The target is a DUF503 domain-containing protein from Candidatus Cloacimonadota. The binder is a nanobody, the single variable domain of a heavy-chain-only antibody. Both chains are numbered sequentially from their first residue.

Target sequence: MKIGNCVVEIYIPNTSTLKEKRSVIKGLKDRIHNKFNVSISEIDKNDNHKHSTIAFVTVSNSSRYTDKILAQVIKFMEKQKQFEIISYNTEIF

Starting binder sequence: QVQLVESGGGLVQAGGSLRLSCAASGIIDDIAAMAWYRQDPGKQRALVARIYNNGGTYYDDSVKGRFTISRDNAKNTVHLQMNSLKPEDTAVYYCNAFLRSDYESYWGQGTQVTVSS

Co-folded model of the target and the binder:
Amino acid sequence: MKIGNCVVEIYIPNTSTLKEKRSVIKGLKDRIHNKFNVSISEIDKNDNHKHSTIAFVTVSNSSRYTDKILAQVIKFMEKQKQFEIISYNTEIF
Amino acid sequence: QVQLVESGGGLVQAGGSLRLSCAASGIIDDIAAMAWYRQDPGKQRALVARIYNNGGTYYDDSVKGRFTISRDNAKNTVHLQMNSLKPEDTAVYYCNAFLRSDYESYWGQGTQVTVSS
Repeated sequence: MKIGNCVVEIYIPNTSTLKEKRSVIKGLKDRIHNKFNVSISEIDKNDNHKHSTIAFVTVSNSSRYTDKILAQVIKFMEKQKQFEIISYNTEIF
Repeated sequence: QVQLVESGGGLVQAGGSLRLSCAASGIIDDIAAMAWYRQDPGKQRALVARIYNNGGTYYDDSVKGRFTISRDNAKNTVHLQMNSLKPEDTAVYYCNAFLRSDYESYWGQGTQVTVSS
């Protein structure tokens, strides 16, 4: 069993309220759930309207396949226009 | 708190190369990412390439395979190697750094890249 996780920090430049941020985050989570078999959640900066820390995880029987999925989610996120990725860290257990 | 200084722009013929450099100074102890953006007249700045602290990179599709972003963490310097230049690469190029310590973006003054046919 291989568990892959990725913690991502994002900047959301065009929001002025928490409601606007939550809409951006919900839209991102919905699009990711539609394309990838991962669990995803905001894990920090919940009270900040310009920033968010998001984690996503997946499981498989292959480190290579697990790493591929994590990289594909990051690539998908990098193409989104409503926010910018600041940093990310990936771990496979 | 952070100053960014670009260099390496100029005039080059199509098919040529340029190497842009950007040095960060000031209070720079937690730069999370550095990037190059371009601005065409009358348009907003557009992301060209980004490099993260973990060494990961992103490239706009229009420059993939031609441009290479690199970072020297010891010198807090980012470079953009621009190969196989086309007239449509003509723009002002801006260095950008995002600092985690204050969650702010910082920008350089811009450097002109002009590619003649």

The structures below are computed, and so are the verdicts: a model's judgement of each predicted complex decides them, not a laboratory measurement. Whether any of these designs really binds is unknown.

In the starting model, the nanobody sits across a strand of the target running from E84 to N89, a neighbouring strand with E9 and Y11, and a helix that presents E78. From the binder's second loop (CDR2), Y52 hydrogen-bonds to the target's E78 and lies over its I85, I86 and Y88, while R50 forms a salt bridge with E84. N54 hydrogen-bonds to the backbone of Y88, and Y58 rests on E78. From the third loop (CDR3), F98 covers the target's Y11 and I86, R100 pairs with E9, and Y103 leans on H51.

Each candidate below changes the working design, which is the best design so far. At first, that is the starting nanobody.

## A33R, G56I, Y103L

This candidate carries three replacements. In the binder, A33 (CDR1) only grazes the target's I86, G56 (CDR2) only grazes Y88, and Y103 (CDR3) lies against H51.

Predicted affinity is about the same, so the working design stays as it was. R33 gains a salt bridge with the target's E84 and L103 keeps touching H51, but the binder's Y37 and R50 lose their bonds to E84, and N54 loses Y88. The new contacts probably just offset the lost ones.

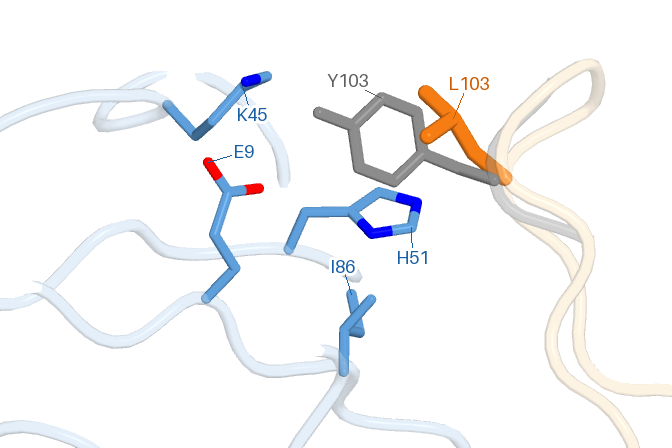
Y103L, with the old side chain gray, the new one orange, and the target's E9, K45, H51 and I86 blue. Dashes in these pictures mark polar contacts in a single prediction; a bond that most other predictions lack is treated as absent in the text.

## A33V, Y52K, Y58R

Besides the lightly placed A33, this candidate replaces two CDR2 tyrosines. Y52 hydrogen-bonds to the target's E78 and covers I85, I86 and Y88; Y58 rests on E78.

The replacements are predicted to be severely damaging, and none is kept. The model finds no dependable placement for the binder, so there are no new contacts to read. Lysine and arginine could suit an acid like E78, but neither supplies an aromatic ring, which may be what is missed. The three effects cannot be separated.

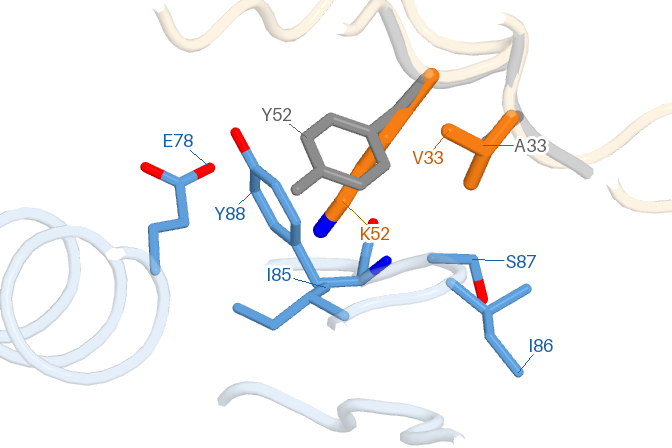
Y52K and A33V, laid onto the earlier design's pose, with the target's E78, I85, I86, S87 and Y88.

## D29S, L99I, Y103F

D29 (CDR1) and L99 (CDR3) have no steady contact with the target. Y103 lies against the target's H51, and its replacement removes only the hydroxyl.

By the model, this candidate is more likely to bind, and all three replacements join the working design. F103 now touches the target's Y11, K50, H51 and I86, and the binder's Y52 also settles against E78. A less polar ring plausibly suits Y11 and I86, but S29 and I99 still touch nothing steadily, and their share of the gain is unknown.

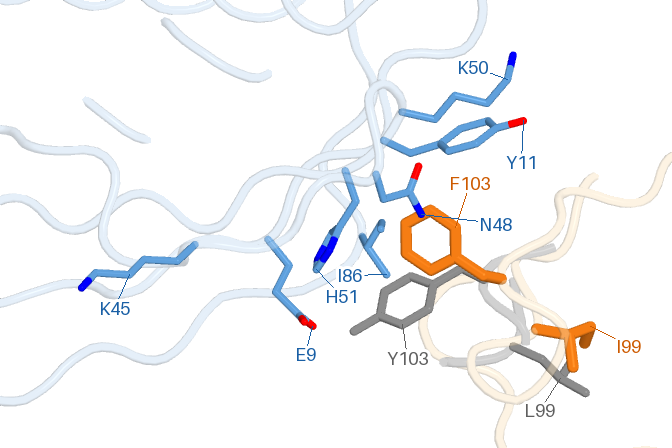
Y103F and L99I, with the target's E9, Y11, K45, N48, K50, H51 and I86.

## F98Y, S105Y

Both positions are in CDR3. F98 lies against the target's Y11 and I86, while S105 makes only slight contact with Y11 and E84. One replacement adds a hydroxyl to a ring; the other swaps a tiny side chain for a large one.

The modelled interface deteriorates, and the working design is unchanged. Y105 does reach the target's Y11 and E84, but Y98 keeps only I86, and the binder's F103 loses Y11, H51 and I86. The added bulk may displace F103, though the pair cannot be split.

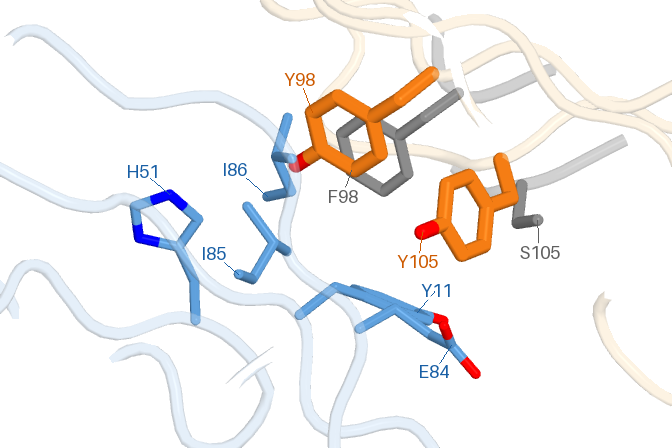
F98Y and S105Y, with the target's Y11, H51, E84, I85 and I86.

## A32D, Y52R, F103V

A32 (CDR1) grazes the target's I86. Y52 bonds to E78 and lies over E78, I85, I86 and Y88, and F103 touches Y11, K50, H51 and I86.

A large predicted loss follows, and nothing is carried forward. The model no longer places the binder reliably. Two aromatic side chains disappear at once, a likely cause, although the new charge at position 32 could contribute too.

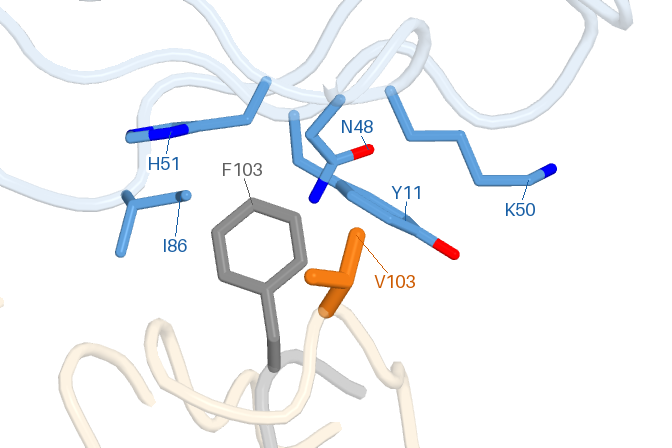
F103V, laid onto the earlier design's pose, with the target's Y11, N48, K50, H51 and I86.

## Y58D

This single replacement tests one CDR2 residue. In the working design, the binder's Y58 rests on the target's E78 and K79.

Predicted affinity is far lower, so Y58 remains. The binder has no trustworthy placement in the new model. Aspartate swaps a broad ring for a small negative charge near the target's E78, also negative, and repulsion is a reasonable suspect.

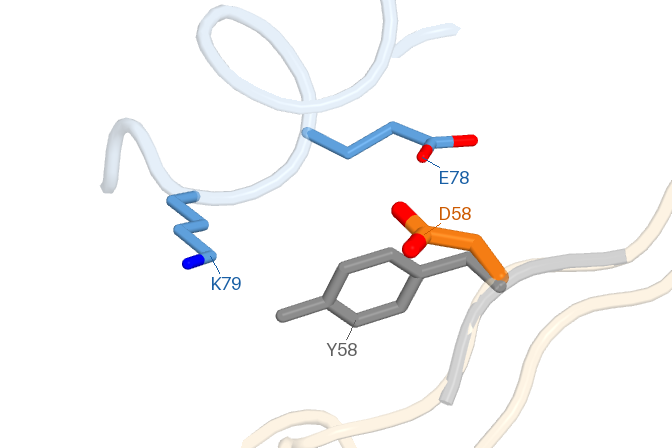
Y58D, laid onto the earlier design's pose, with the target's E78 and K79.

## G56R, Y58Q

Here Y58, which lies on the target's E78 and K79, becomes an uncharged polar residue. Nearby G56, which just grazes Y88, becomes a long, positively charged one.

This candidate is much less likely to bind, by the model, and the working design stands. No reliable pose emerges. Glutamine brings no negative charge but still lacks the ring, which may matter; the arginine could equally be at fault.

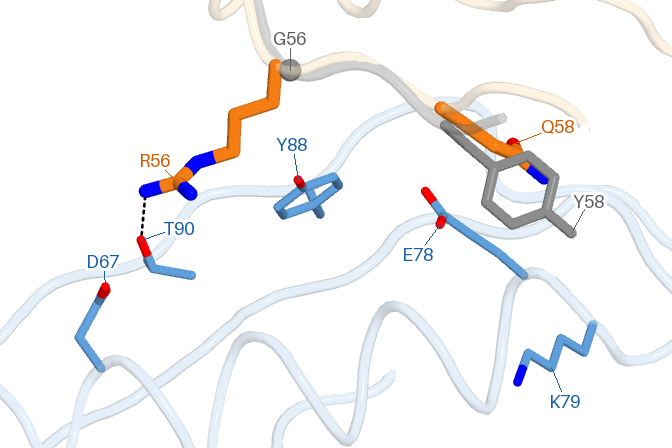
G56R and Y58Q, with the target's D67, E78, K79, Y88 and T90.

## Y52Q

Y52 is changed alone. It hydrogen-bonds to the target's E78 and spreads over E78, I85, I86 and Y88. Glutamine can still form hydrogen bonds but has no ring.

The replacement is predicted to be highly damaging, and Y52 is retained. The model cannot position the binder with confidence. Since glutamine keeps some polarity, the lost aromatic surface is the likelier reason.

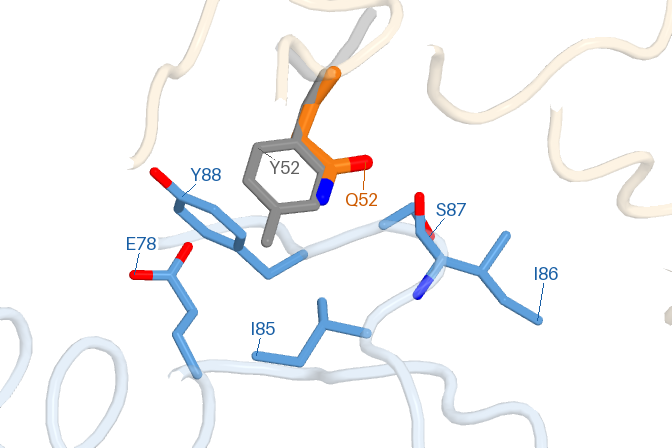
Y52Q, laid onto the earlier design's pose, with the target's E78, I85, I86, S87 and Y88.

## G56N

G56 has no side chain beyond a hydrogen and only brushes the target's Y88. Asparagine adds a short polar group.

The modelled interface improves, and G56N joins the working design. N56 hydrogen-bonds to the target's Y88 and lies against it. Elsewhere in the binder, R50 pairs with E78, Y52 touches S87 and N54 bonds to N89, while R100 loses its bond to S87. A small side chain able to hydrogen-bond seems to suit this spot.

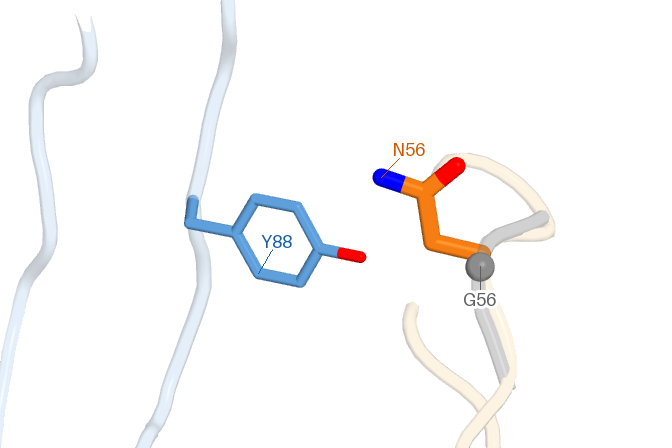
G56N, with the target's Y88.

## F98W

The binder's F98 lies against the target's Y11 and I86. Tryptophan is also aromatic, but larger.

Predicted affinity drops sharply, and F98 stays. W98 still touches both Y11 and I86, so its own contacts do not explain the result. Around it, the binder's R50 shifts from the target's E78 to E84, Y52 no longer rests on E78, and N54 loses N89. The extra size may disturb the surroundings.

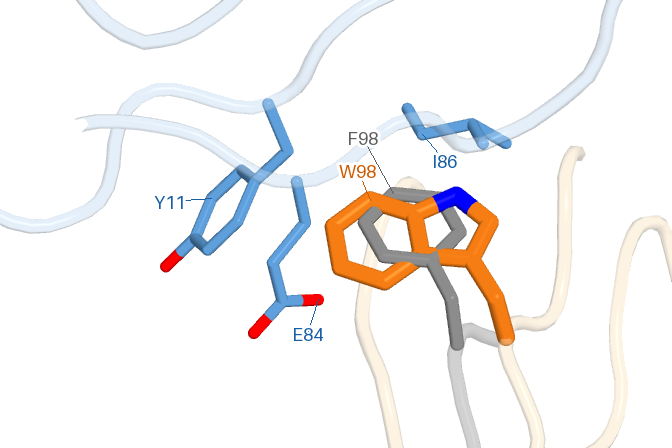
F98W, with the target's Y11, E84 and I86.

## N96R

N96, at the start of CDR3, makes only marginal contact with the target's E84. Arginine offers that acid an opposite charge.

Even so, the replacement is predicted to be damaging, and N96 is kept. The expected salt bridge between R96 and the target's E84 does form. But the binder's R50 also moves to E84, leaving E78, while D61 loses its salt bridge with K75 and F103 loses Y11. Two arginines now share one acid, perhaps a poor trade.

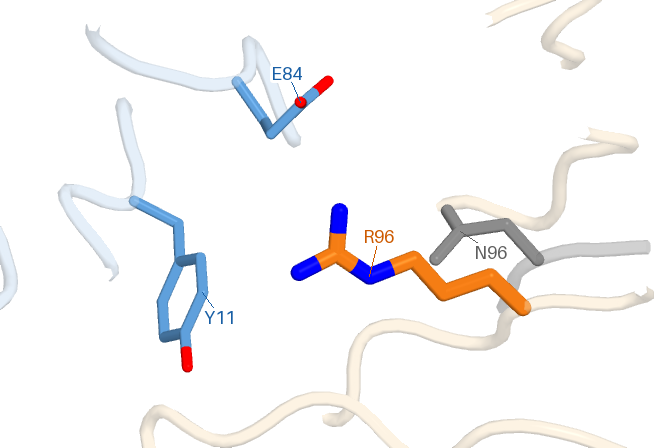
N96R, with the target's Y11 and E84.

## R50I, F103L, E104D

R50 forms a salt bridge with the target's E78. F103 touches Y11, K50, H51 and I86, and E104 hydrogen-bonds to Y11. The replacements remove a charge, remove a ring and shorten an acid.

The model predicts a large loss, and the working design is untouched. It gives no dependable arrangement of the two proteins. Losing the positive charge opposite E78 is a plausible contributor, but nothing here isolates it.

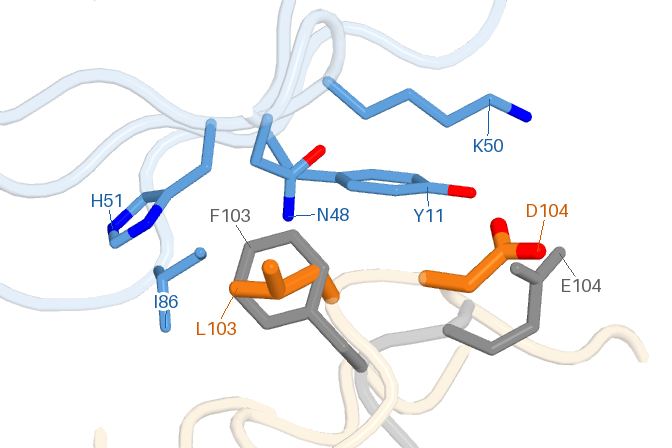
F103L and E104D, laid onto the earlier design's pose, with the target's Y11, N48, K50, H51 and I86.

## A32L, F98L

A32 lightly touches the target's I86, and F98 covers Y11 and I86. Both become leucine, which is greasy but not aromatic.

Binding is far less likely, by the model, and neither replacement is adopted. The pose is unreliable, so no contacts can be compared. Greasy character alone may not replace the ring at position 98, though the bulkier residue at 32 might also be to blame.

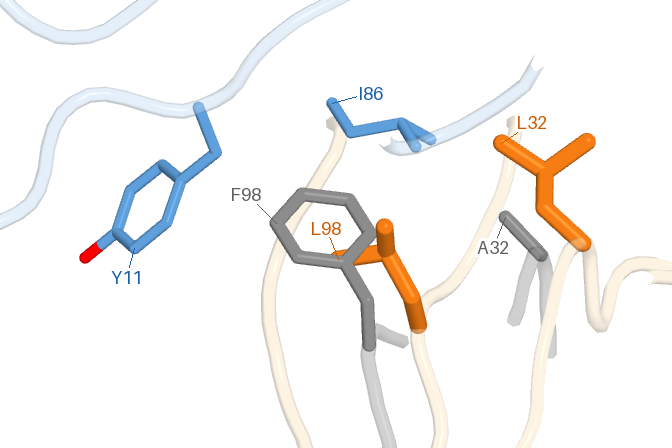
F98L and A32L, with the target's Y11 and I86.

## Y52S, F98W, S105R

Y52 bonds to the target's E78 and covers E78, I85, I86, S87 and Y88. F98 lies on Y11 and I86, and S105 touches Y11 and hydrogen-bonds to E84.

Together, the replacements are predicted to be severely damaging, and all are dropped. The binder's placement is again uncertain. Serine is far too small to cover what tyrosine covers, a likely part of the problem, but the three changes remain entangled.

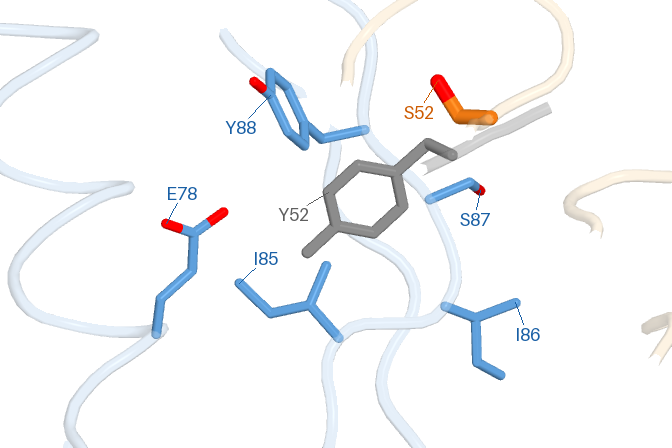
Y52S, with the target's E78, I85, I86, S87 and Y88.

## I31P, T57I

Neither the binder's I31 (CDR1) nor its T57 (CDR2) has steady contact with the target.

The model predicts a gain, and both replacements enter the working design. P31 and I57 still make no steady contact. The changes appear elsewhere: the backbone of the binder's R45 hydrogen-bonds to the target's K81, L47 meets E78, and N56 bonds to the backbone of Y88, while Y52 keeps its bond to E78 but no longer rests on it. Any benefit must be indirect, and the contacts do not show which replacement matters.

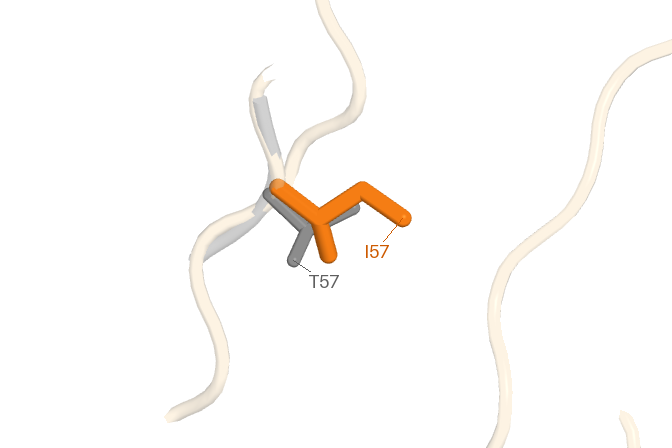
T57I, with no target residue close enough to be drawn.

## Y52F

This replacement removes only the hydroxyl of Y52, which hydrogen-bonds to the target's E78. The ring, which lies over I85, I86, S87 and Y88, remains.

Predicted affinity is far lower, and tyrosine stays. F52 now lies against the target's Y11 instead of its former neighbours, and the binder's N54 loses N89. The missing hydrogen bond to E78 probably matters: the ring alone does not hold the modelled arrangement.

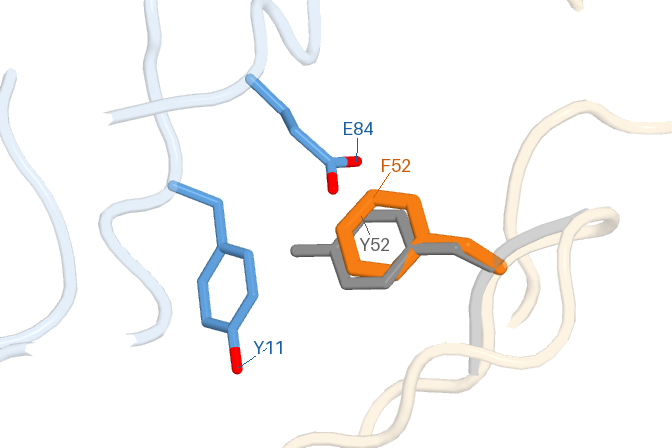
Y52F, with the old binder laid onto the new pose, and the target's Y11 and E84.

## S105F

S105 touches the target's Y11 and hydrogen-bonds to E84. Phenylalanine gives up that bond for a large ring.

The modelled interface deteriorates, and S105 stays. F105 touches Y11 and E84, and the binder's Y37 and R50 now bond to E84. However, R45 loses K81, L47 loses E78, and the ring cannot replace the serine's hydrogen bond. Its size may be awkward here.

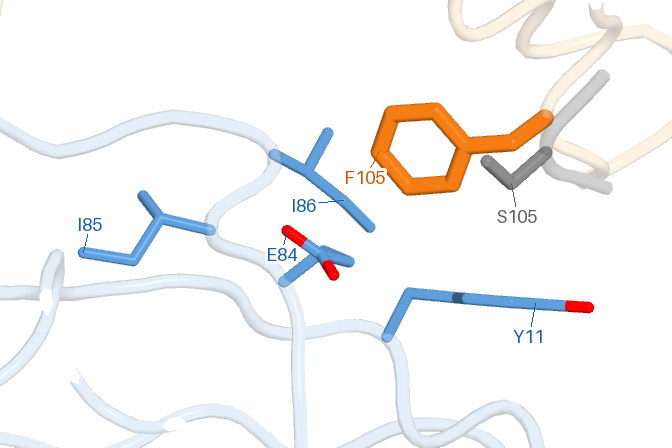
S105F, with the target's Y11, E84, I85 and I86.

## R50V, N54M, R100V

Three polar anchors become greasy. R50 pairs with the target's E78, N54 hydrogen-bonds to N89 and to the backbone of Y88, and R100 pairs with E9.

The outcome is a large predicted loss, and no change is kept. The model offers no convincing pose. Removing two positive charges that face acids is a likely cause, but the share of each replacement is unknown.

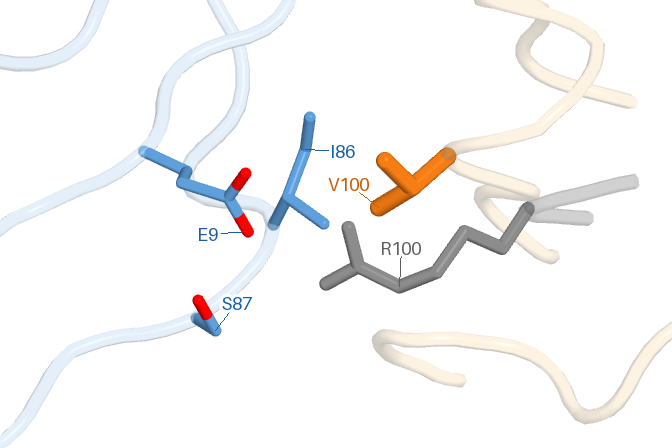
R100V, laid onto the earlier design's pose, with the target's E9, I86 and S87.

## S105L

S105 again starts with its contact to the target's Y11 and its hydrogen bond to E84. Leucine is greasy, without a ring.

This replacement is predicted to be tolerated, with no clear change, so the working design keeps serine. L105 touches Y11 and E84, and the binder's Y37 and R50 bond to E84, while F103 loses I86. These gains may balance the lost serine bond.

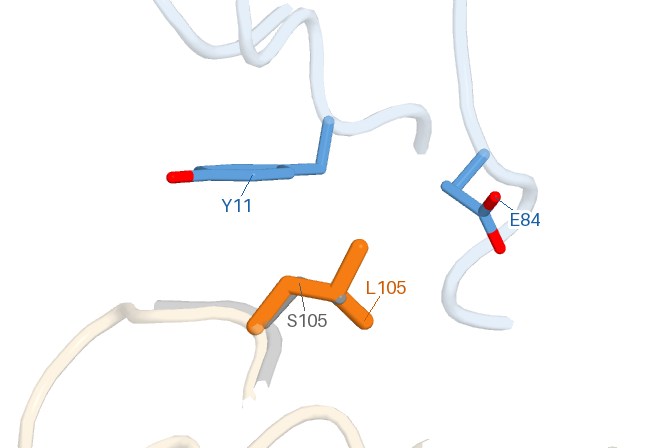
S105L, with the target's Y11 and E84.

## What this target wants from a binder

The best design overall is the working design formed when I31P and T57I were added. Relative to the start it carries D29S, I31P, G56N, T57I, L99I and Y103F, and the model rates it far more likely to bind.

Final binder sequence: QVQLVESGGGLVQAGGSLRLSCAASGIISDPAAMAWYRQDPGKQRALVARIYNNGNIYYDDSVKGRFTISRDNAKNTVHLQMNSLKPEDTAVYYCNAFIRSDFESYWGQGTQVTVSS

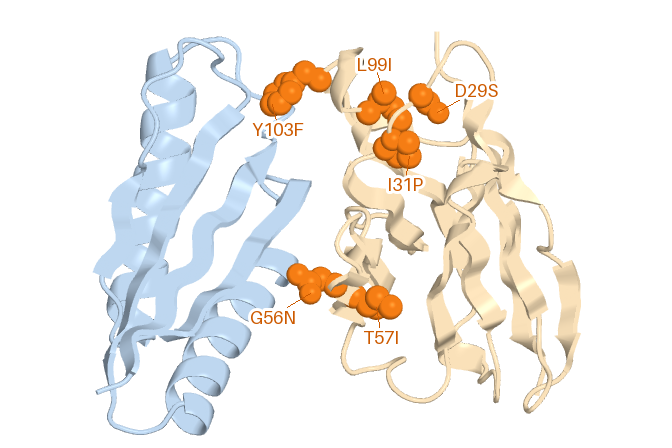
The whole final complex, with the target pale blue, the binder pale orange, and the side chains that differ from the start as orange spheres.

The predictions favor a binder that sets aromatic rings over the target's strand surface and polar or charged groups around them. Position 52 is the clearest case: tyrosine's ring and hydroxyl both seem necessary, since glutamine and phenylalanine each fail alone. Position 58 favors tyrosine over aspartate; glutamine and arginine appeared only in failing combinations. At 98, phenylalanine is preferred to the larger tryptophan, while tyrosine and leucine were never tested alone. At 103, phenylalanine came with a gain, but in company.

Asparagine suits position 56, beside the target's Y88. Arginines at 50 and 100 face the acids E78 and E9, and N54 bonds near Y88; replacing them with greasy residues went badly, though only in groups. Position 105 favors small serine, tolerates leucine and disfavors phenylalanine.

What to avoid, by these predictions, is negative charge beside E78, oversized rings at 98 and 105, and an added arginine at 96, where a new salt bridge did not pay for the contacts lost elsewhere. Finally, positions without target contact, such as 31 and 57, may still matter, for reasons the contacts leave open.